Side-chain swaps in a nanobody against a cupin domain

The binder covers a largely β-strand surface, edged by loops and a short helical stretch, on a cupin domain-containing protein from Acidobacteriota. This surface mixes aromatic and aliphatic side chains with polar and charged ones. The binder is a nanobody of 113 residues.

Target sequence: MSSLPRLYQWDEIALEKVTEMVARKVVVGDREMLAQVYLKQGTLVPLHEHESEQMTYVLQGALRFLVDGEELTVREGEVLRIPGHRAHQVVALEDTFVLGVFSPVRNAVTA

Starting binder: DVQLQASGGGSVQAGGSLRLSCVASQNISRLGLMGWYRQVPGSQRERVALIFDDITSYAGSVEGRFTISRDNAKNSIYLQMNNLKPEDSAVYYCRAINLLSYWGQGTQVTVSS

Computed backbone of the complex, before any changes:
């Protein structure tokens, strides 16, 4: 990546429809990435893990996480931090819009 | 600082139509999620419609009757409301969501039987 500052506008970033139920826009830095993710109600992101530490900030809606055998519901205005390599599963309880933050950069983002 | 100005409310007979408008003081392309909410006295605001790029979402009670749209050139979103019912009567608010949540002033919609 260039060492120069870059200004991004979300409307100019292409929307990727990952599945019929998940769409996203991503901005990728050298060490982190931001993702705007829309999940339709009922979306199941199966149990998975990744190197990146994840912070999930719910901007609208609600997500149910299963992490370390516990269910955690993350609602509008709340942030869940998941350390790297920690397995988690996610269900969208309603149509949900989130800002995801990942460090280091991740190859695929669904939630 | 983002300011949102909603307009287009009014009184209409059941079965009629209205079109709400919401103009933003800043470029809406910098905003992530926009939408319409409504509130009747004594209740919490409820989601009516959301727009994220070309993805739209509707409350079940309005799906098929309401259409949300966006016009970046006019810094505006719209809510076309068709086949209105008395239960659609409420104050309607537009909202923009990024890291902060911004609300417009409400516009009253009244649907008579």
């Amino acid at each position: 990546m260039s060492s120069l500052p870059r200004l991004y506008q979300w409307d100019e970033i292409a929307l990727e429809k990952v599945t019929e139920m998940v769409a996203r826009k991503v901005v990728v830095g050298d060490r982190e990435m931001l993702a705007q993710v829309y999940l339709k109600q009922g979306t199941l992101v199966p149990l998975h893990e990744h190197e990146s530490e994840q912070m999930t900030y719910v901007l609208q809606g609600a997500l149910r996480f299963l992490v370390d055998g516990e269910e955690l519901t993350v609602r509008e205005g709340e942030v869940l931090r998941i350390p790297g390599h920690r397995a988690h599963q996610v269900v969208a309880l309603e149509d949900t819009f989130v800002l995801g933050v990942f460090s280091p950069v991740r190859n695929a983002v669904t939630a | 600082d983002v300011q949102l100005q909603a307009s287009g409310g009014g009184s209409v007979q059941a079965g009629g139509s209205l079109r709400l408008s919401c103009v933003a003081s800043q470029n809406i392309s910098r905003l992530g999620l926009m939408g319409w909410y409504r509130q009747v006295p004594g209740s919490q605001r409820e989601r009516v419609a959301l727009i994220f790029d070309d993805i739209t979402s509707y409350a079940g009670s309005v799906e098929g009757r309401f259409t949300i749209s966006r016009d970046n050139a006019k810094n505006s979103i719209y809510l076309q409301m068709n086949n209105l019912k008395p239960e659609d009567s409420a104050v309607y608010y537009c909202r923009a969501i990024n890291l902060l949540s911004y609300w417009g002033q409400g516009t009253q919609v009244t649907v008579s039987s």

All structures and effects on binding described here come from computer prediction, not from experiment. Each round applies one or more swaps to the best design so far and is judged against it. Numbering runs sequentially along each chain and follows no antibody scheme.

Round 1. D53L replaces the binder's Asp53, a CDR2 residue that rests against target Leu15. Predicted affinity is far lower, and the variant has no reliable docked arrangement. Leucine might seem a natural partner for another leucine, but target Lys25 is also nearby and may favor an acid.

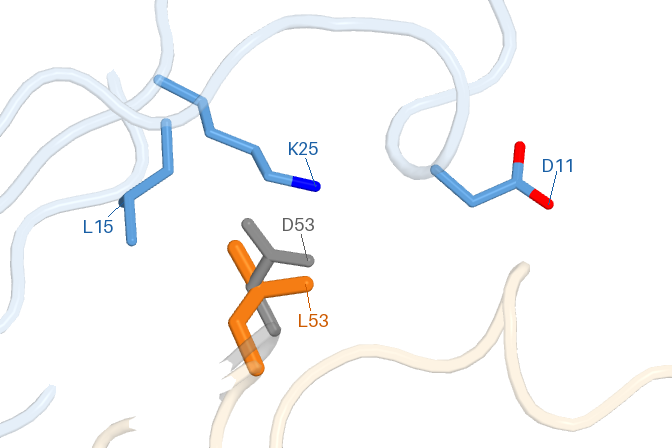
Binder swap D53L near target Asp11, Leu15 and Lys25, with the old side chain gray, the new one orange and target residues blue. Throughout, dashed lines are the polar contacts of just the one model drawn; the discussion ignores those that don't recur across predictions.

Round 2. D53G removes the same binder side chain from its place against target Leu15. The variant underperforms in silico. Gly53 keeps no consistent contact, and neighboring Asp54 loses its salt bridge to target Lys17. The aspartate at 53 may help hold the loop in shape, which neither glycine nor leucine would do in the same way.

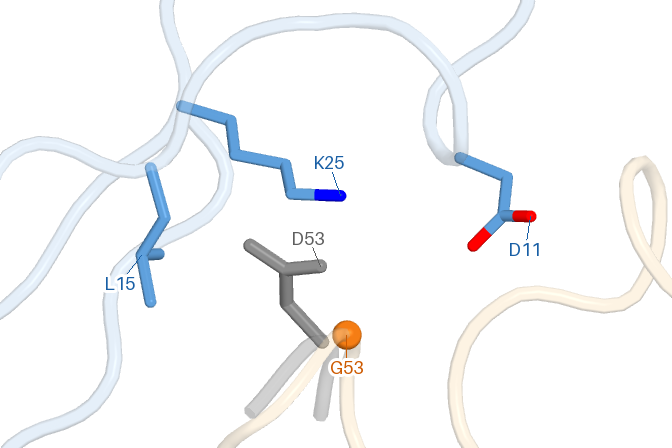
Binder swap D53G beside target Asp11, Leu15 and Lys25.

Round 3. G32V and L33Y enlarge adjacent CDR1 residues: binder Gly32 grazes target Gln36 and Phe97, while Leu33 lies against target Gln60 and Phe97. The pair comes out behind in the prediction. The complex is too uncertain to show new contacts or to say which swap is responsible.

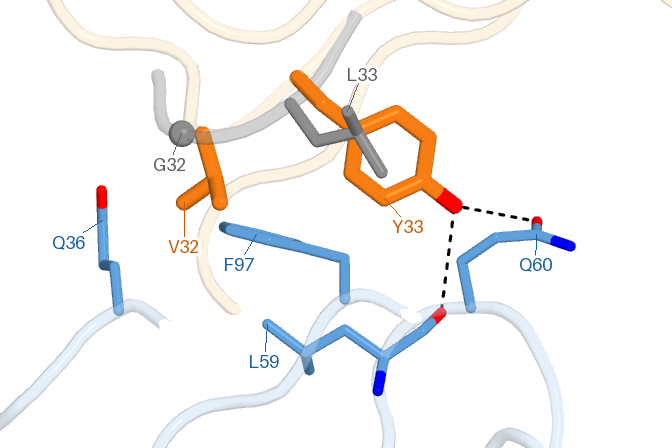
Binder swaps G32V and L33Y with target Gln36, Leu59, Gln60 and Phe97.

Round 4. D53G is combined with I97V, which shortens a CDR3 isoleucine resting on target Leu59; binder Asp53 touches target Leu15. This design is far inferior by the score and cannot be placed with confidence. D53G alone costs less, so trimming Ile97 appears to add to the loss, perhaps by loosening its hydrophobic fit.

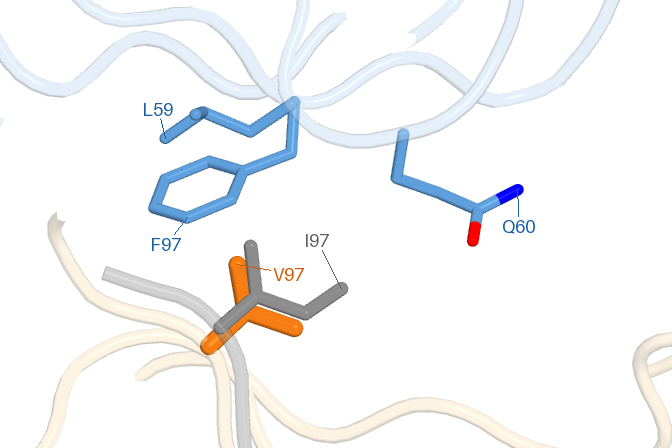
Binder swap I97V near target Leu59, Gln60 and Phe97.

Round 5. S29E changes a CDR1 serine touching target Asp11, and F52H changes a CDR2 ring that lies against target Leu15, Lys25, Tyr38 and Phe97. The variant is expected to be a much weaker binder. No dependable complex emerges. Glutamate could repel Asp11, and histidine offers a smaller, more polar ring, but the effects cannot be separated.

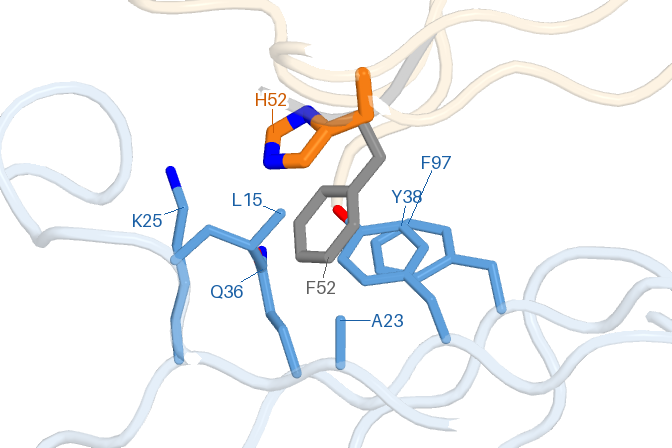
Binder swap F52H among target Leu15, Lys25, Tyr38 and Phe97.

Round 6. S29G and F52Y alter the same binder residues, the serine against target Asp11 and the phenylalanine against target Leu15, Lys25, Tyr38 and Phe97. The variant outperforms in silico, and both swaps are carried forward. Gly29 only brushes target Trp10 and Asp11. Tyr52 keeps Leu15, Tyr38 and Phe97, gives up Lys25, and now both touches and hydrogen-bonds to target Gln36. Adding a polar bond while retaining the ring is a plausible benefit, although Gly29 may share the credit.

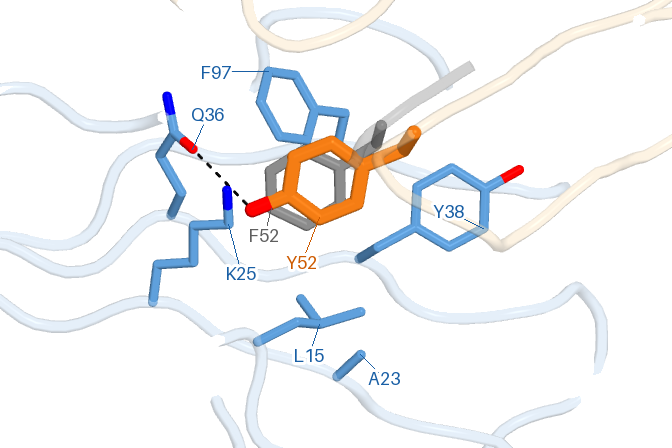
Binder swap F52Y among target Leu15, Lys25, Gln36, Tyr38 and Phe97.

Round 7. R30F replaces a CDR1 arginine that makes only glancing contact with target Gln9 and Asp11. Predicted affinity is lower. Phe30 does settle against Gln9, but a hydrophobic ring probably gains little at this polar edge, and a positive charge near Asp11 is lost.

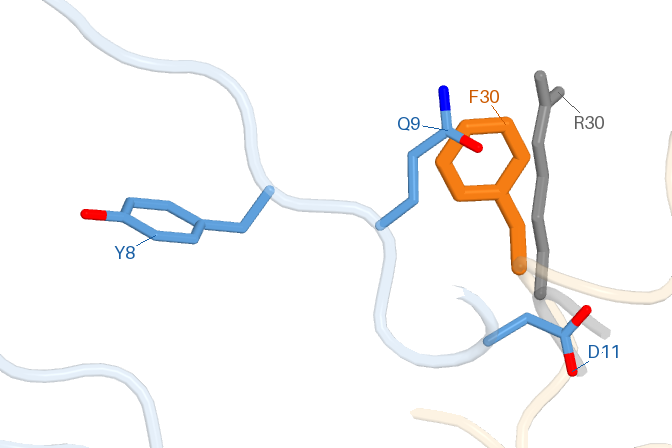
Binder swap R30F beside target Tyr8, Gln9 and Asp11.

Round 8. G32W puts the largest side chain on binder Gly32, which scarcely reaches target Gln36 and Phe97. The design is expected to be a stronger binder and becomes the best design so far, now carrying S29G, F52Y and G32W. Trp32 lies against target Trp10, Gln36, Leu59 and Phe97, while binder Leu33 gives up a contact with target Tyr38. The broad indole ring seems to cover a largely hydrophobic patch that glycine leaves open.

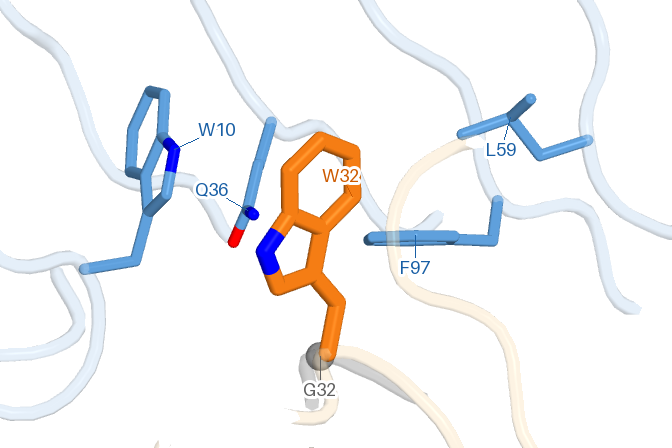
Binder swap G32W among target Trp10, Gln36, Leu59 and Phe97.

Round 9. L33P changes the CDR1 leucine on target Gln60 and Phe97, and L99Y changes the CDR3 leucine on target Tyr57. The variant comes out far behind in the prediction. Binder Pro33 retains only Phe97, binder Tyr99 finds no lasting partner, and binder Leu50 loses touch with Gln60. Packing thins at both sites, so either swap could be at fault.

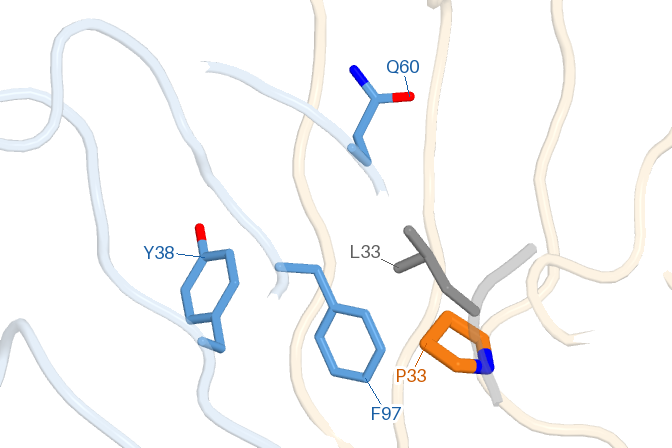
Binder swap L33P near target Tyr38, Gln60 and Phe97.

Round 10. G29K and R95Y are made together. Binder Gly29 skims target Asp11, while CDR3 Arg95 hydrogen-bonds to target Gln60 and forms a salt bridge with target Glu76. Predicted affinity falls sharply. Lys29 gains a salt bridge to Asp11, but Tyr95 merely rests on Gln60. Losing the arginine's polar bonds probably outweighs the new ion pair, though neither swap is tested alone.

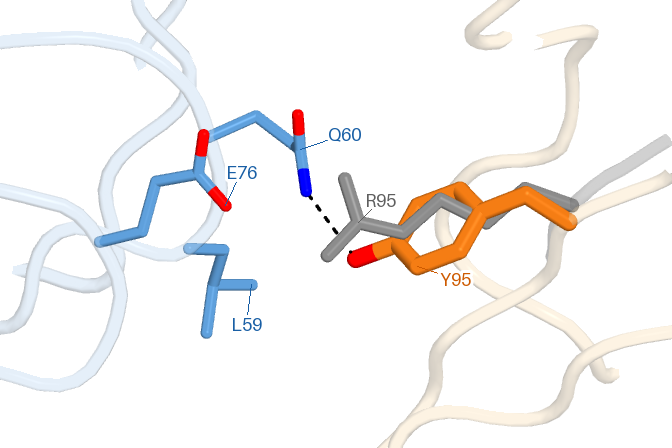
Binder swap R95Y beside target Leu59, Gln60 and Glu76.

Round 11. I97L exchanges the binder's Ile97, which sits on target Leu59, for its isomer. The result is far inferior by the score. Leu97 still touches Leu59, so the contacts do not explain the drop. Together with the valine variant, it suggests that both the size and the branching of isoleucine matter.

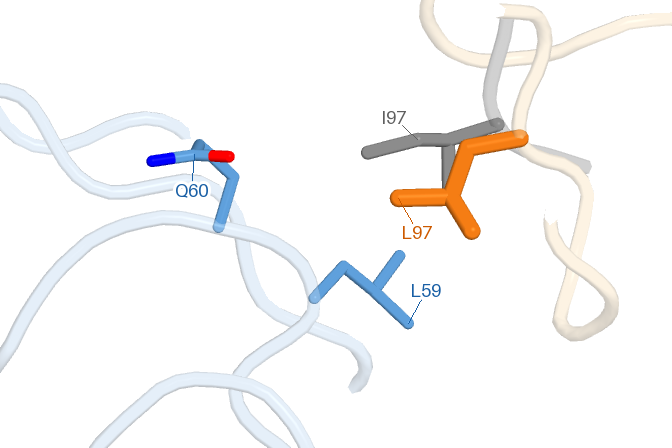
Binder swap I97L next to target Leu59 and Gln60.

Round 12. G29K is paired with S57Y; binder Gly29 lightly touches target Asp11, and CDR2 Ser57 hydrogen-bonds to target Asp95. The variant underperforms in silico by a wide margin. Lys29 meets Asp11 without a salt bridge, and binder Tyr57 trades the hydrogen bond for contact with target Tyr38 and Lys40. Binder Arg47 pairs with Asp95 and Tyr52 reaches target Lys25, but binder Asp54 loses its bridge to Lys17 and Ile55 leaves Tyr38. The bulky ring may displace CDR2, although the lysine's share is unknown.

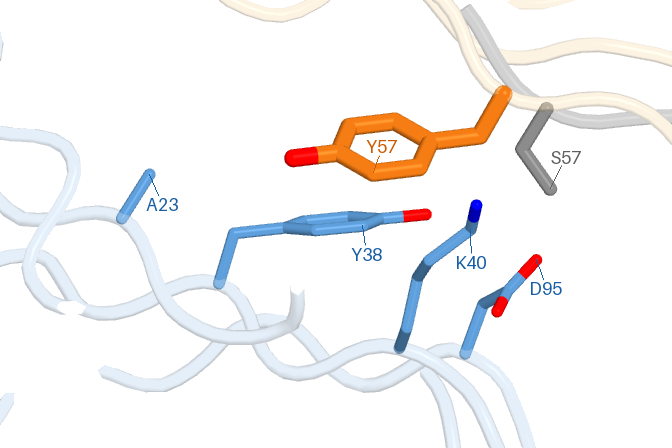
Binder swap S57Y near target Tyr38, Lys40 and Asp95.

Round 13. S57R and R95H replace the binder serine bonded to target Asp95 and the binder arginine bonded to target Gln60 and Glu76. A much weaker binder is expected. Its placement is unreliable, leaving no contacts to interpret. Histidine is shorter than arginine and mostly uncharged, so it would probably not keep the salt bridge, but the long side chain at 57 could also interfere.

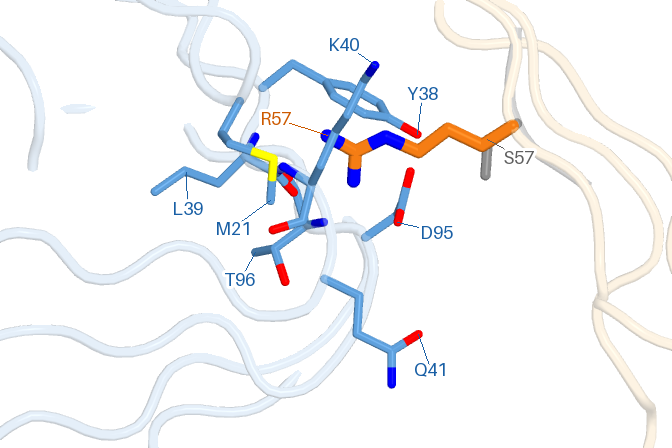
Binder swap S57R, laid onto the earlier design's pose, near target Tyr38, Lys40, Gln41 and Asp95.

Round 14. S57T adds a methyl group to the binder serine that bonds to target Asp95, and R95Y removes the arginine that holds target Gln60 and Glu76. The pair finishes far behind in the prediction, with no trustworthy binding mode. Every variant lacking binder Arg95 has fared badly, which points to that residue, though each also carries another swap.

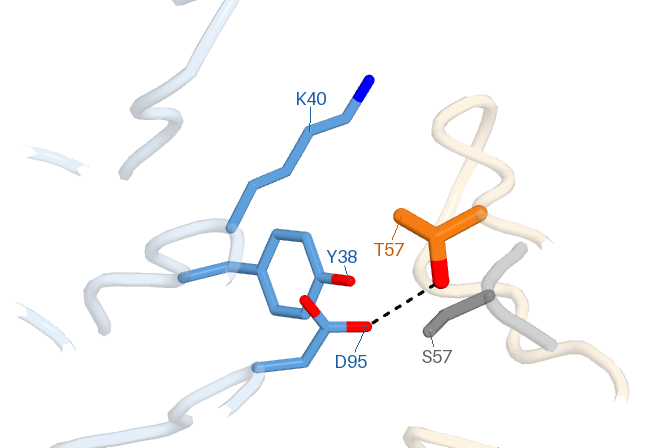
Binder swap S57T beside target Tyr38, Lys40 and Asp95.

Round 15. L33Y enlarges the binder leucine on target Gln60 and Phe97, while I55V shortens a CDR2 isoleucine on target Leu15 and Tyr38. Predicted affinity is much lower. As with the earlier Tyr33 variant, the binder's position is uncertain. Crowding at 33 is a possible cause, and reduced hydrophobic contact at 55 is another.

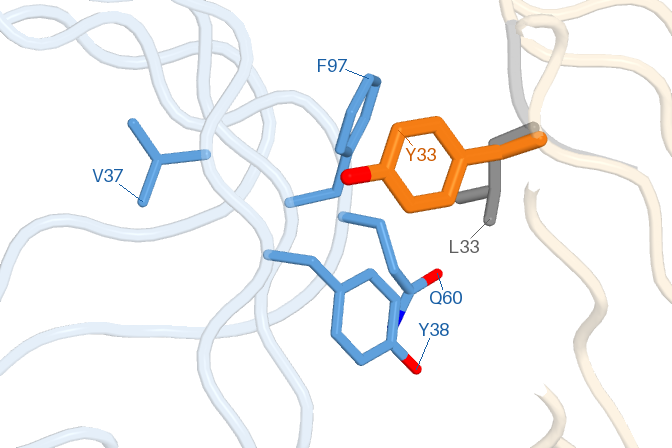
Binder swap L33Y, laid onto the earlier design's pose, near target Tyr38, Gln60 and Phe97.

Round 16. D53A and I97T are applied together. In the best design so far, binder Asp53 touches target Leu15 and forms a salt bridge with Lys25, and binder Ile97 rests on target Leu59. By the score, the variant is greatly inferior. Ala53 hardly reaches Leu15, and Thr97 leaves Leu59 to hydrogen-bond with target Gln60. Binder Leu31, Leu33 and Arg47 pick up target Lys25, Tyr38 and Gln41 respectively, while Trp32 loses target Trp10, Gln36 and Leu59. The swaps together appear to shift the binder at the expense of its tryptophan packing.

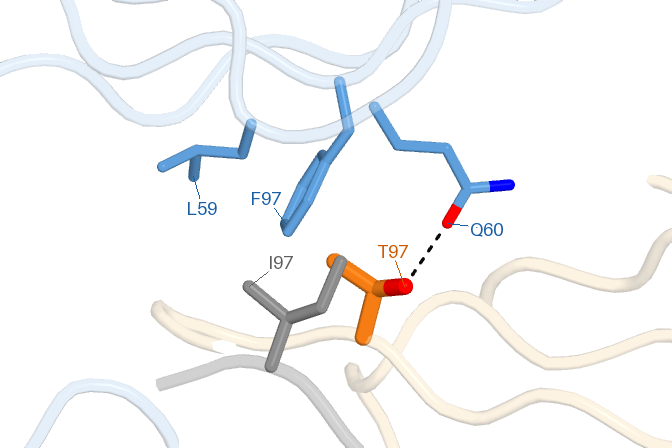
Binder swap I97T near target Leu59, Gln60 and Phe97.

Round 17. L99N puts a polar amide in place of the binder's Leu99, which leans on target Tyr57. In silico, it underperforms heavily. Asn99 hydrogen-bonds to target Gln36 instead, and binder Leu31 gains target Leu15 and Lys25. Binder Trp32 bonds to target Asp11 but loses Trp10, Gln36 and Leu59. Since tyrosine at 99 also fails to keep the Tyr57 contact, leucine's nonpolar shape may help seat the binder.

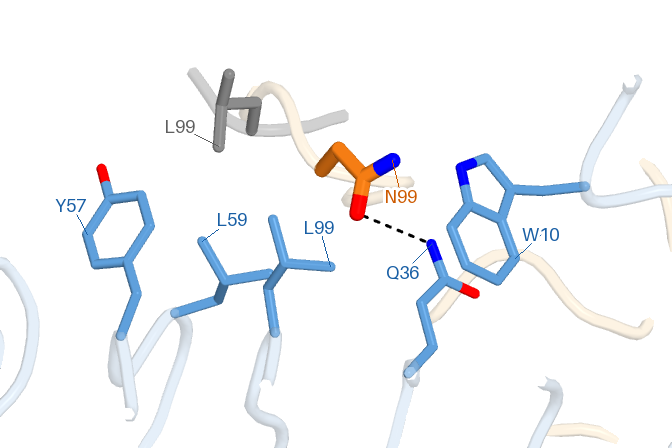
Binder swap L99N among target Trp10, Gln36, Tyr57 and Leu59.

Round 18. Y52V replaces the binder ring that lies against target Leu15, Tyr38 and Phe97 and hydrogen-bonds to Gln36. The variant is expected to bind far more weakly. No convincing complex is obtained. Valine is hydrophobic, but is probably too short to span these residues and has no hydroxyl for Gln36.

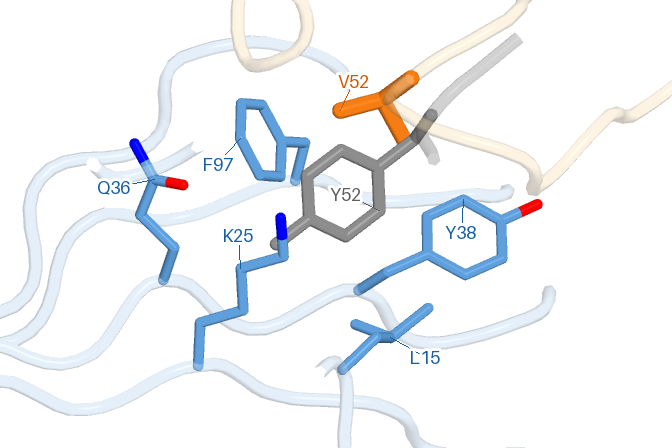
Binder swap Y52V among target Leu15, Gln36, Tyr38 and Phe97.

Round 19. Y52G removes that binder side chain altogether from target Leu15, Gln36, Tyr38 and Phe97. The design comes out far behind in the prediction and again lacks a well-defined position on the target. Alongside the valine and histidine variants, this suggests that the site needs a large aromatic ring.

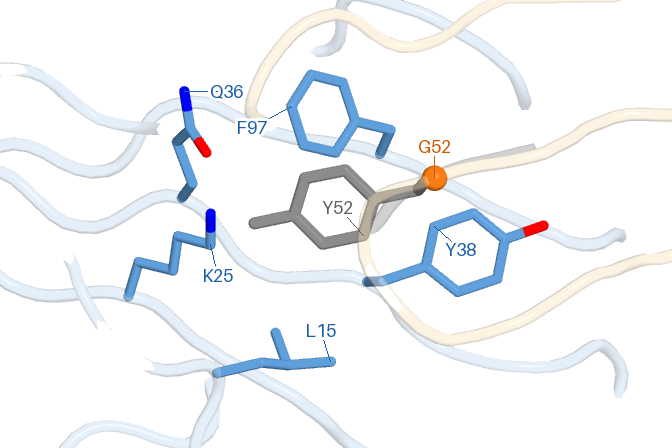
Binder swap Y52G, laid onto the earlier design's pose, among target Leu15, Gln36, Tyr38 and Phe97.

The best design overall is that of round 8, carrying S29G, G32W and F52Y. Its predicted affinity is far higher than that of the starting binder, and its interface is modelled with confidence.

Final binder: DVQLQASGGGSVQAGGSLRLSCVASQNIGRLWLMGWYRQVPGSQRERVALIYDDITSYAGSVEGRFTISRDNAKNSIYLQMNNLKPEDSAVYYCRAINLLSYWGQGTQVTVSS

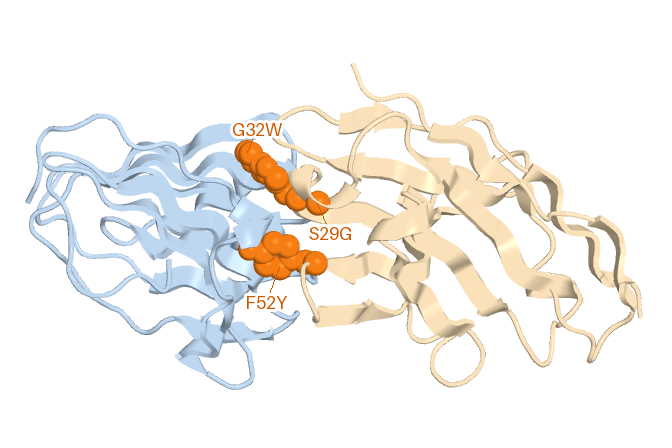
The whole final complex, with the target pale blue, the binder pale orange and the side chains changed by S29G, G32W and F52Y as orange spheres.

On this target, the predictions favor large aromatic side chains around target Phe97 and Gln36. Binder Trp32 extends from there to target Trp10 and Leu59, while binder Tyr52 extends to Leu15 and Tyr38 and bonds to Gln36. Around them, the predictions favor closely fitted aliphatic residues: binder Ile97 on target Leu59, Leu99 on target Tyr57, Leu33 on Gln60 and Phe97, and Ile55 on Leu15 and Tyr38.

The favored polar contacts pair binder Asp53 with target Lys25, Asp54 with Lys17, Ser57 with target Asp95, and Arg95 with target Glu76 and Gln60. Binder Tyr37 and Leu50 also meet Gln60, but they and Asp54 are never varied, and the evidence for positions 29, 33, 55, 57 and 95 comes only from combined swaps.

The predictions argue against shrinking the ring at binder position 52, removing the acid at 53, putting a hydrophobic ring at 30, making 99 polar, or altering Ile97 even conservatively. They also disfavor accepting a new hydrogen bond or salt bridge at the cost of established packing or the bonds made by binder Arg95.